# Mutating a minibinder against CbpM

An isoleucine in an extended strand near the N-terminus was the landmark of this site on CbpM, a bacterial chaperone-modulator protein. It offered both a backbone to pair with and a hydrophobic side chain to cover. Beyond it, the site ran through a long loop onto helices.

Target sequence: MSNEVIISSVTVLDDNTRFTLLELCRLGQTSAEWVIELVEEGVLEPEGSEIGDWRFGADALKRLQAVQRLQRDLRINLPGAALVLELLEEVEMLRQRYES

Starting minibinder, 64 residues: HIRVVIVPDDDEINVILKERGELLGHAQVRRRRGATVVFVSSDGRRFRARVLGPNEVRVSLILN

Computed backbone of the complex, before any changes:
């Protein structure tokens, strides 16, 4: 037991949160060039018209980290990881349909 | 004041601290009840994140 003060107890995602390109790079421990590639591949869909105005939601962080895991674990290129991610999301949607 | 944002993922939870709209710090902790992580924010303060459930995290400031 240490001398601690509780700041917050959180039970749900705050889906109003947005991240800039720089913040997403810090969170994902990656480069802006890599994130731009994800946008070009369609893996990420930021709000805003220009890179300087891009805003990413929490879903963007999840997809970025999922691609990183896929590339690390399977050693596949970005188009391959993007396809796998799409398929996994489709499987999840089908599973939810049968469980509702 | 510090805002805590969590982004749960597969086997981990992203715990994100923001202050005045800016990223103060970030850590990942196992998505398992009882799991903890200690991390240091950009301003040097130390925090602990403790998982209370699959989508529930308690964050505290460590004073020493």
């Amino acid at each position: 037991m240490s001398n601690e003060v509780i700041i917050s107890s959180v039970t749900v995602l705050d889906d109003n949160t947005r991240f800039t390109l720089l913040e997403l790079c810090r969170l994902g421990q990656t480069s802006a060039e890599w994130v731009i590639e994800l946008v070009e591949e369609g893996v990420l869909e930021p709000e805003g018209s220009e890179i300087g105005d891009w805003r990413f939601g929490a879903d963007a962080l999840k997809r970025l980290q999922a691609v990183q895991r896929l590339q690390r674990d399977l050693r596949i290129n970005l188009p391959g990881a993007a396809l796998v991610l799409e398929l996994l999301e489709e499987v999840e949607m089908l599973r939810q349909r049968y469980e509702s | 004041h510090i805002r805590v944002v969590i982004v749960p993922d597969d086997d981990e939870i992203n715990v994100i601290l923001k202050e005045r709209g800016e990223l103060l710090g970030h850590a990942q902790v196992r998505r398992r009840r009882g799991a903890t992580v200690v991390f240091v924010s950009s301003d040097g303060r130390r925090f602990r994140a403790r998982v209370l459930g699959p989508n529930e995290v308690r964050v505290s400031l460590i004073l020493n």

All structures and binding outcomes here were computed, and none came from an assay.

In the starting model, the binder's sixth strand paired with the target strand carrying that isoleucine, I7, while its first three strands reached across to the helices. Each candidate was made from, and compared with, the best design so far, called the incumbent.

## Candidate 1: I6T and E12P

The model suggested that I6T with E12P left affinity lower than before. Binder I6, in the first strand, had packed against target V10, while E12, in the second, had no stable contact. The candidate could not be placed reliably on the target. Threonine offers less hydrophobic surface and proline can disrupt a strand, so either might have been responsible.

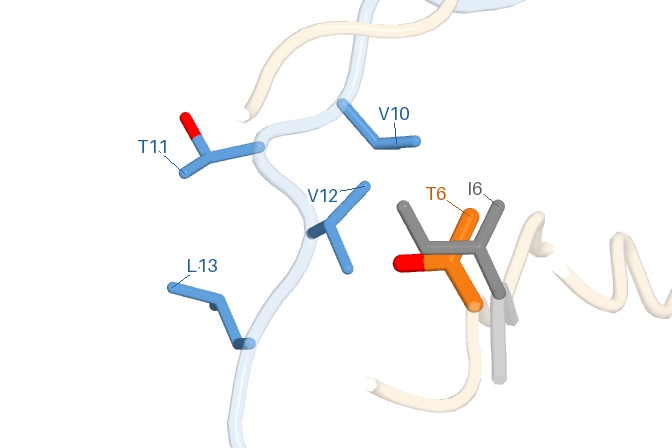
I6T near target V10, T11, V12 and L13, with the old side chain gray, the new one orange and the target's residues blue. Dashes in these pictures mark polar contacts in a single prediction; the text counts only contacts that most of the models share.

## Candidate 2: E56Q

E56Q left predicted affinity about as it was. Glutamate and glutamine both rested against target T11 from the sixth strand, suggesting that this contact did not need a negative charge.

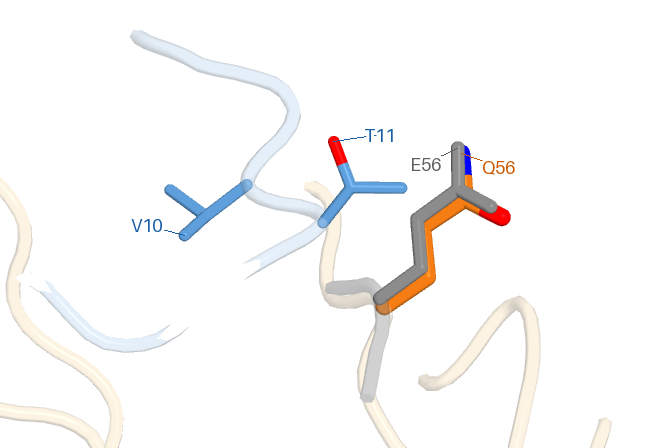
E56Q beside target V10 and T11.

## Candidate 3: N55Q

After N55Q, the binder was expected to bind much as before. Either amide in this loop only grazed target V10, T11 and V12. Elsewhere, binder V7 lost its packing against target L61, and binder K18 its salt bridge to target E23, at no evident cost.

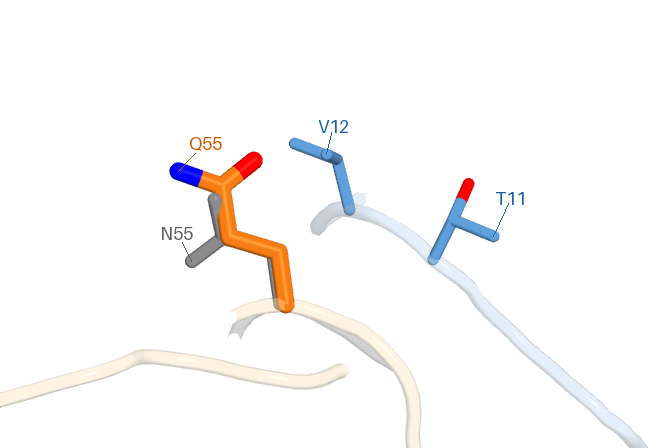
N55Q with target T11 and V12.

## Candidate 4: S42D

The model put affinity higher after S42D. The loop serine had no lasting contact, whereas aspartate formed a salt bridge with R26 on a target helix. Giving that positive charge a partner plausibly explained the gain, and this candidate became the incumbent.

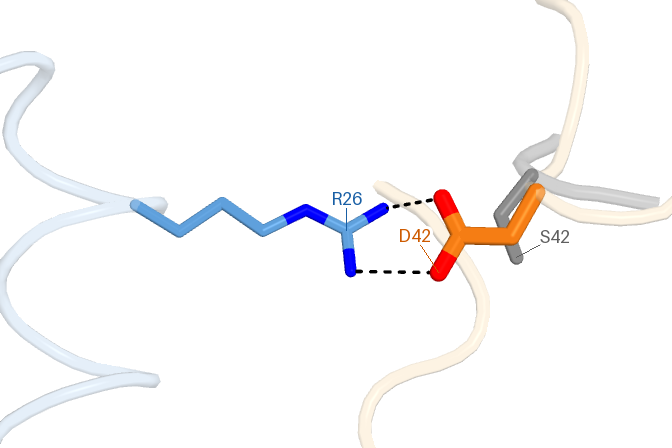
S42D and target R26.

## Candidate 5: H26V

H26V sharply weakened predicted affinity. Binder H26, in the third strand, had lain against target R26 and L27, but valine reached only L27. The short, branched side chain probably covered the helix less well than the ring, and new packing between binder I6 and target V12 did not compensate.

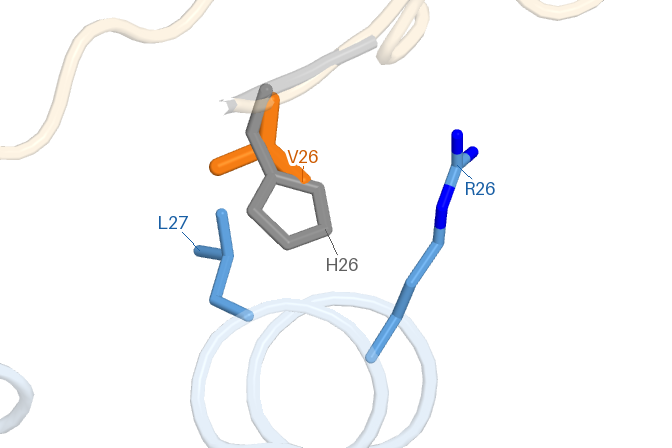
H26V beside target R26 and L27.

## Candidate 6: N55D

With N55D, the binder was predicted to hold about as tightly as before. Like asparagine, aspartate merely brushed target V10, T11 and V12, none of which offered a complementary charge.

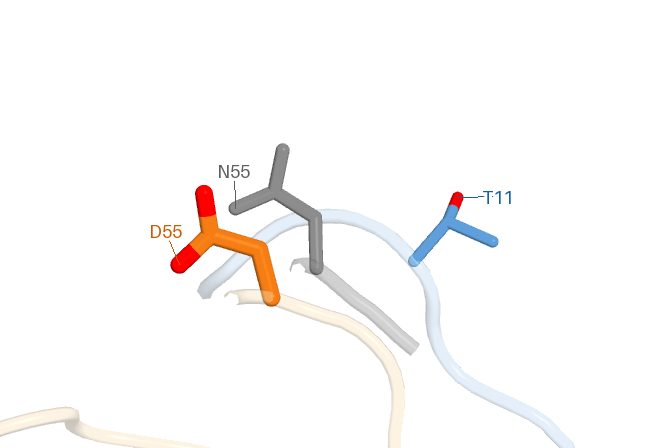
N55D near target T11.

## Candidate 7: G25A and Q28I

The model indicated that G25A and Q28I together raised affinity. In the third strand, G25 had skimmed target R26, while alanine made no consistent contact. Binder Q28 had grazed target Q29 and Q65, and isoleucine grazed only Q65.

These contacts did not explain the gain. Replacing a flexible glycine and adding a strand-favoring isoleucine may have steadied the sheet, but neither mutation was tested alone. Both were carried forward.

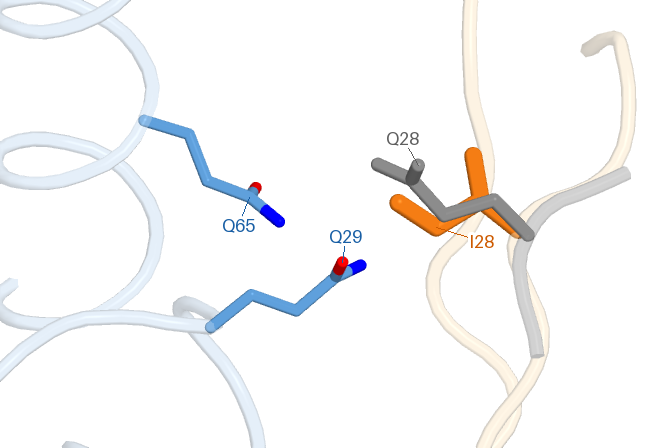
Q28I with target Q29 and Q65.

## Candidate 8: L24I

L24I improved predicted affinity. Leucine at this third-strand position had no regular contact, but with isoleucine both it and neighboring binder L23 made backbone hydrogen bonds to target R26. The beta-branched side chain may have helped by positioning the main chain. The mutation joined the incumbent.

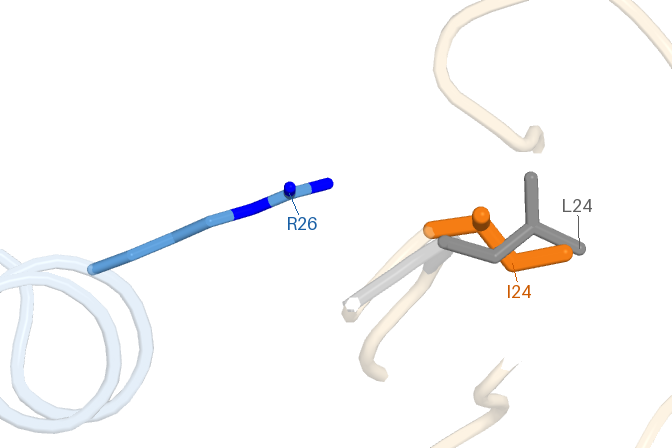
L24I beside target R26.

## Candidate 9: L61N

After L61N, computed binding stayed about level, and the incumbent kept leucine. Asparagine preserved both the backbone hydrogen bond to target V5 and the packing against target I7. This sixth-strand position perhaps depended more on its main chain than on hydrophobicity.

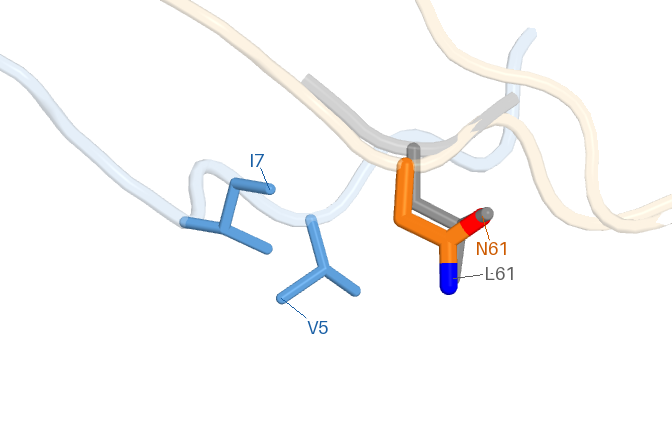
Binder mutation L61N alongside target V5 and I7.

## Candidate 10: N14E and F47I

The model suggested that N14E with F47I left affinity far lower. In the second strand, glutamate kept N14's hydrogen bond to target Q65 but lost its packing against target L61. In the fifth, F47 had covered target I7, which the smaller isoleucine no longer reliably reached.

Binder V59 picked up packing against I7, but binder D9 and K18 stopped packing against target K62 and F19, respectively. The added charge, the missing ring or both could have done the damage.

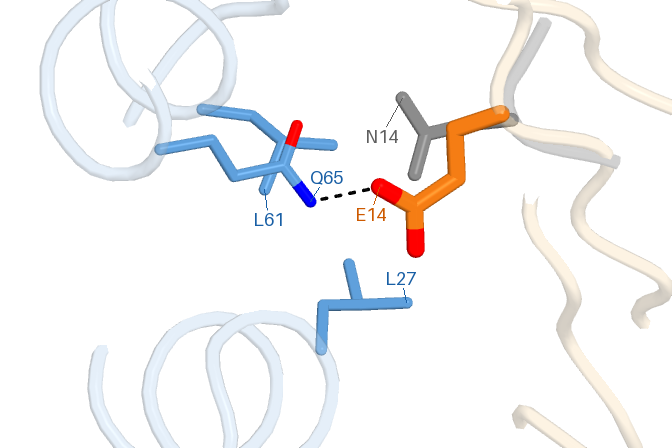
N14E among target L27, L61 and Q65.

## Candidate 11: I2Y

I2Y made little difference to predicted affinity. Tyrosine in this loop sat against target I7, as isoleucine had. Binder L17 and V59 gained packing there while binder L61 lost it, and binder K18 lost contacts with target R18 and F19. These changes may have roughly cancelled.

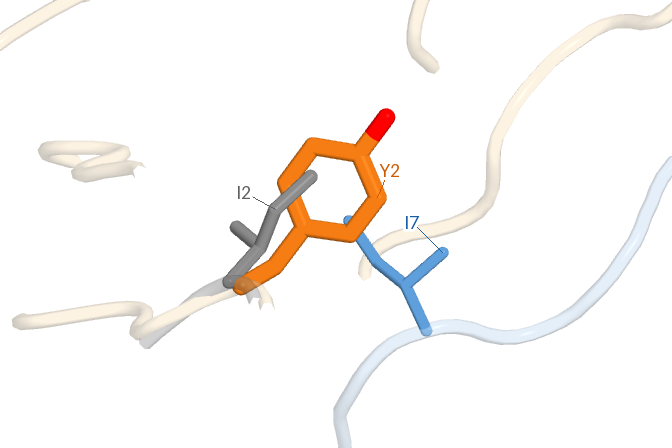
I2Y next to target I7.

## Candidate 12: V4N and H26I

After V4N and H26I, the binder was expected to bind far more loosely. Binder V4, in the first strand, had packed against target S8, and H26 against target L27. No dependable pose emerged to show the new contacts. The earlier H26V result made histidine's loss a suspect, though a polar residue at position 4 could also have hurt.

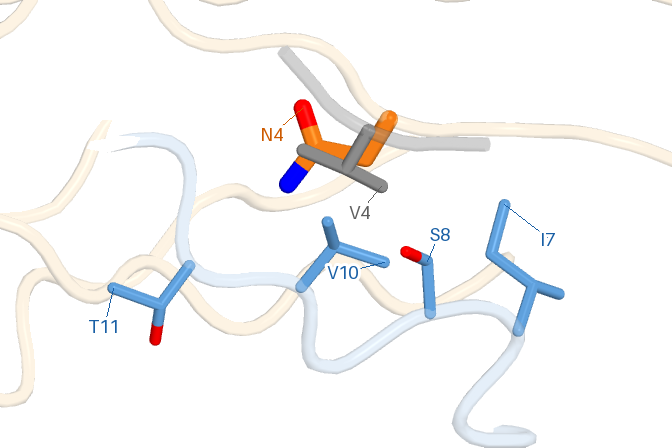
V4N near target I7, S8, V10 and T11.

## Candidate 13: H26V

The model put affinity much lower when H26V was tried on the updated incumbent. This time histidine and valine both packed only against target L27, and binder L63 gained a backbone hydrogen bond to target N3. Lost R26 packing therefore could not explain both H26V results. Histidine's shape or polarity may have mattered in a way these contacts did not reveal.

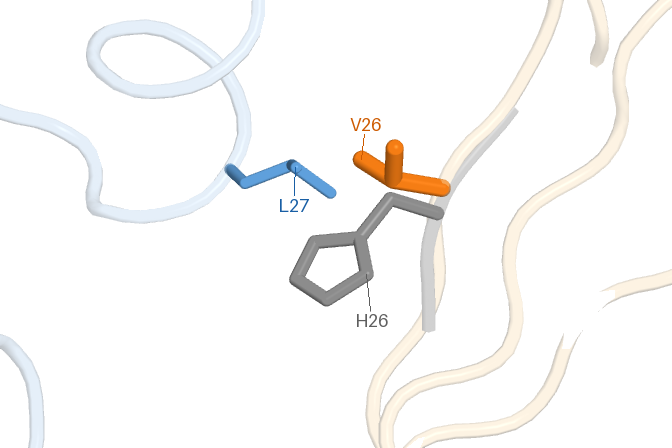
H26V against target L27.

## Candidate 14: S60K

S60K weakened predicted affinity. Serine, in the sixth strand, had touched target E4 and hydrogen-bonded to it. Lysine replaced that bond with a salt bridge and lay along target E4, V5 and I6. Despite the extra contact, restraining and partly desolvating a long charged side chain may have cost more than it returned.

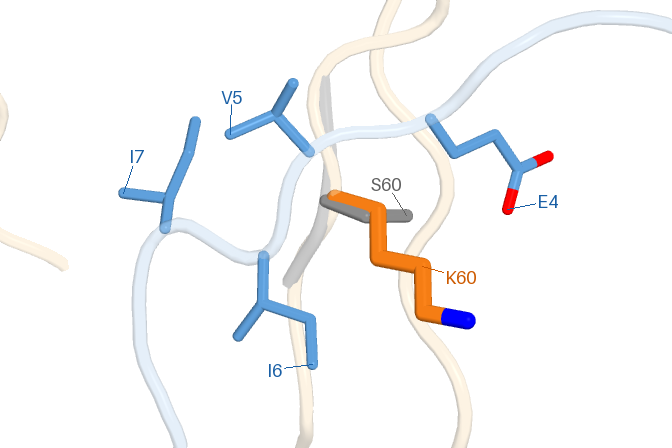
S60K along target E4, V5, I6 and I7.

## Candidate 15: V57H

With V57H, the binder was predicted to bind much more weakly. Valine, in the sixth strand, had only lightly touched target S8, S9 and V10, whereas histidine packed against target L13. Binder I2 and V4 lost their packing against target I7 and S8, and binder D9 shifted from target K62 to Q65. Such scattered changes suggested that the larger, more polar ring displaced the binder.

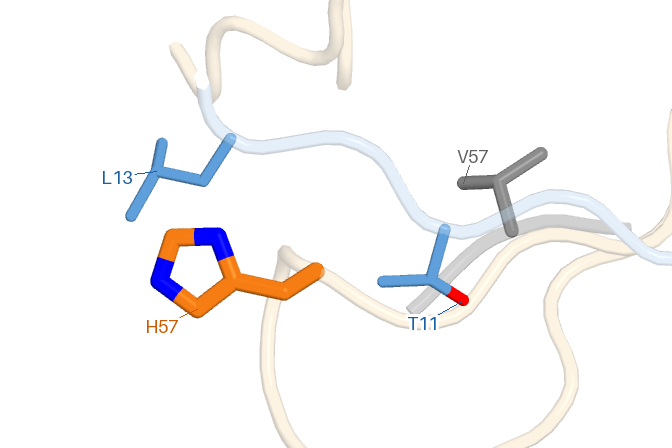
V57H with target T11 and L13, the old binder superimposed on the new pose.

## Candidate 16: R58Q

The model suggested that R58Q left affinity about where it was. Both side chains leaned on target I6 from the sixth strand, so the charge seemed dispensable. Packing against target I7 passed from binder L61 to V59, and the incumbent stayed.

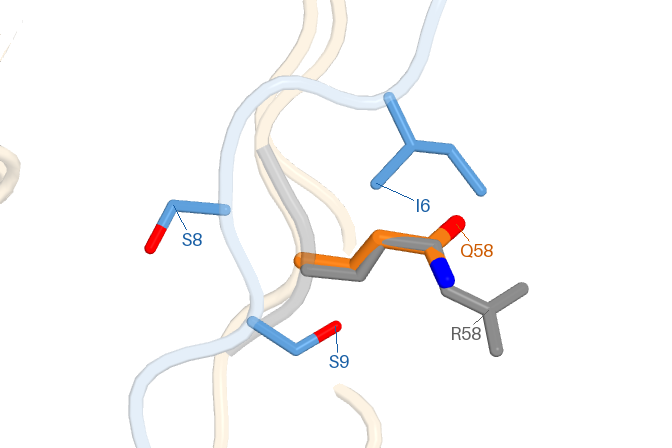
R58Q near target I6, S8 and S9.

## S42D, G25A, Q28I and L24I together

Candidate 8, carrying these four mutations, was the best overall and was predicted to bind far better than the start.

Final sequence: HIRVVIVPDDDEINVILKERGELIAHAIVRRRRGATVVFVSDDGRRFRARVLGPNEVRVSLILN

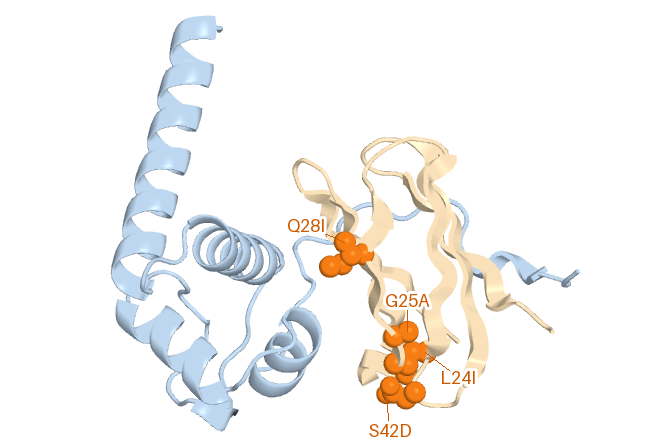
The whole final complex, with CbpM pale blue, the binder pale orange and the side chains that differ from the start as orange spheres.

## What the predictions favored

The favored binder paired its sixth strand and tail with the target's N-terminal stretch through the backbones of V59, L61 and L63, while binder I2, F47 and L61 gathered around target I7. On the helices, hydrophobic binder V7, I16 and L23 supplied packing, H26 covered target L27, and N14 hydrogen-bonded to target Q65.

Charges were complementary: binder R3, K18 and R48 met target D14, E23 and E4, and binder D9 and D42 met target R69 and R26. Of these pairs, only the last was probed by a direct mutation.

The predictions favored aspartate at binder position 42, isoleucine at 24, the A25 and I28 pair, and histidine at 26. Positions 2, 55, 56, 58 and 61 tolerated the mutations tried without clear benefit. The models argued against valine at 26, a bulky histidine in place of valine at 57, and a long lysine in place of serine at 60. They also disfavored I6T with E12P, N14E with F47I, and V4N with H26I, each judged only as a pair.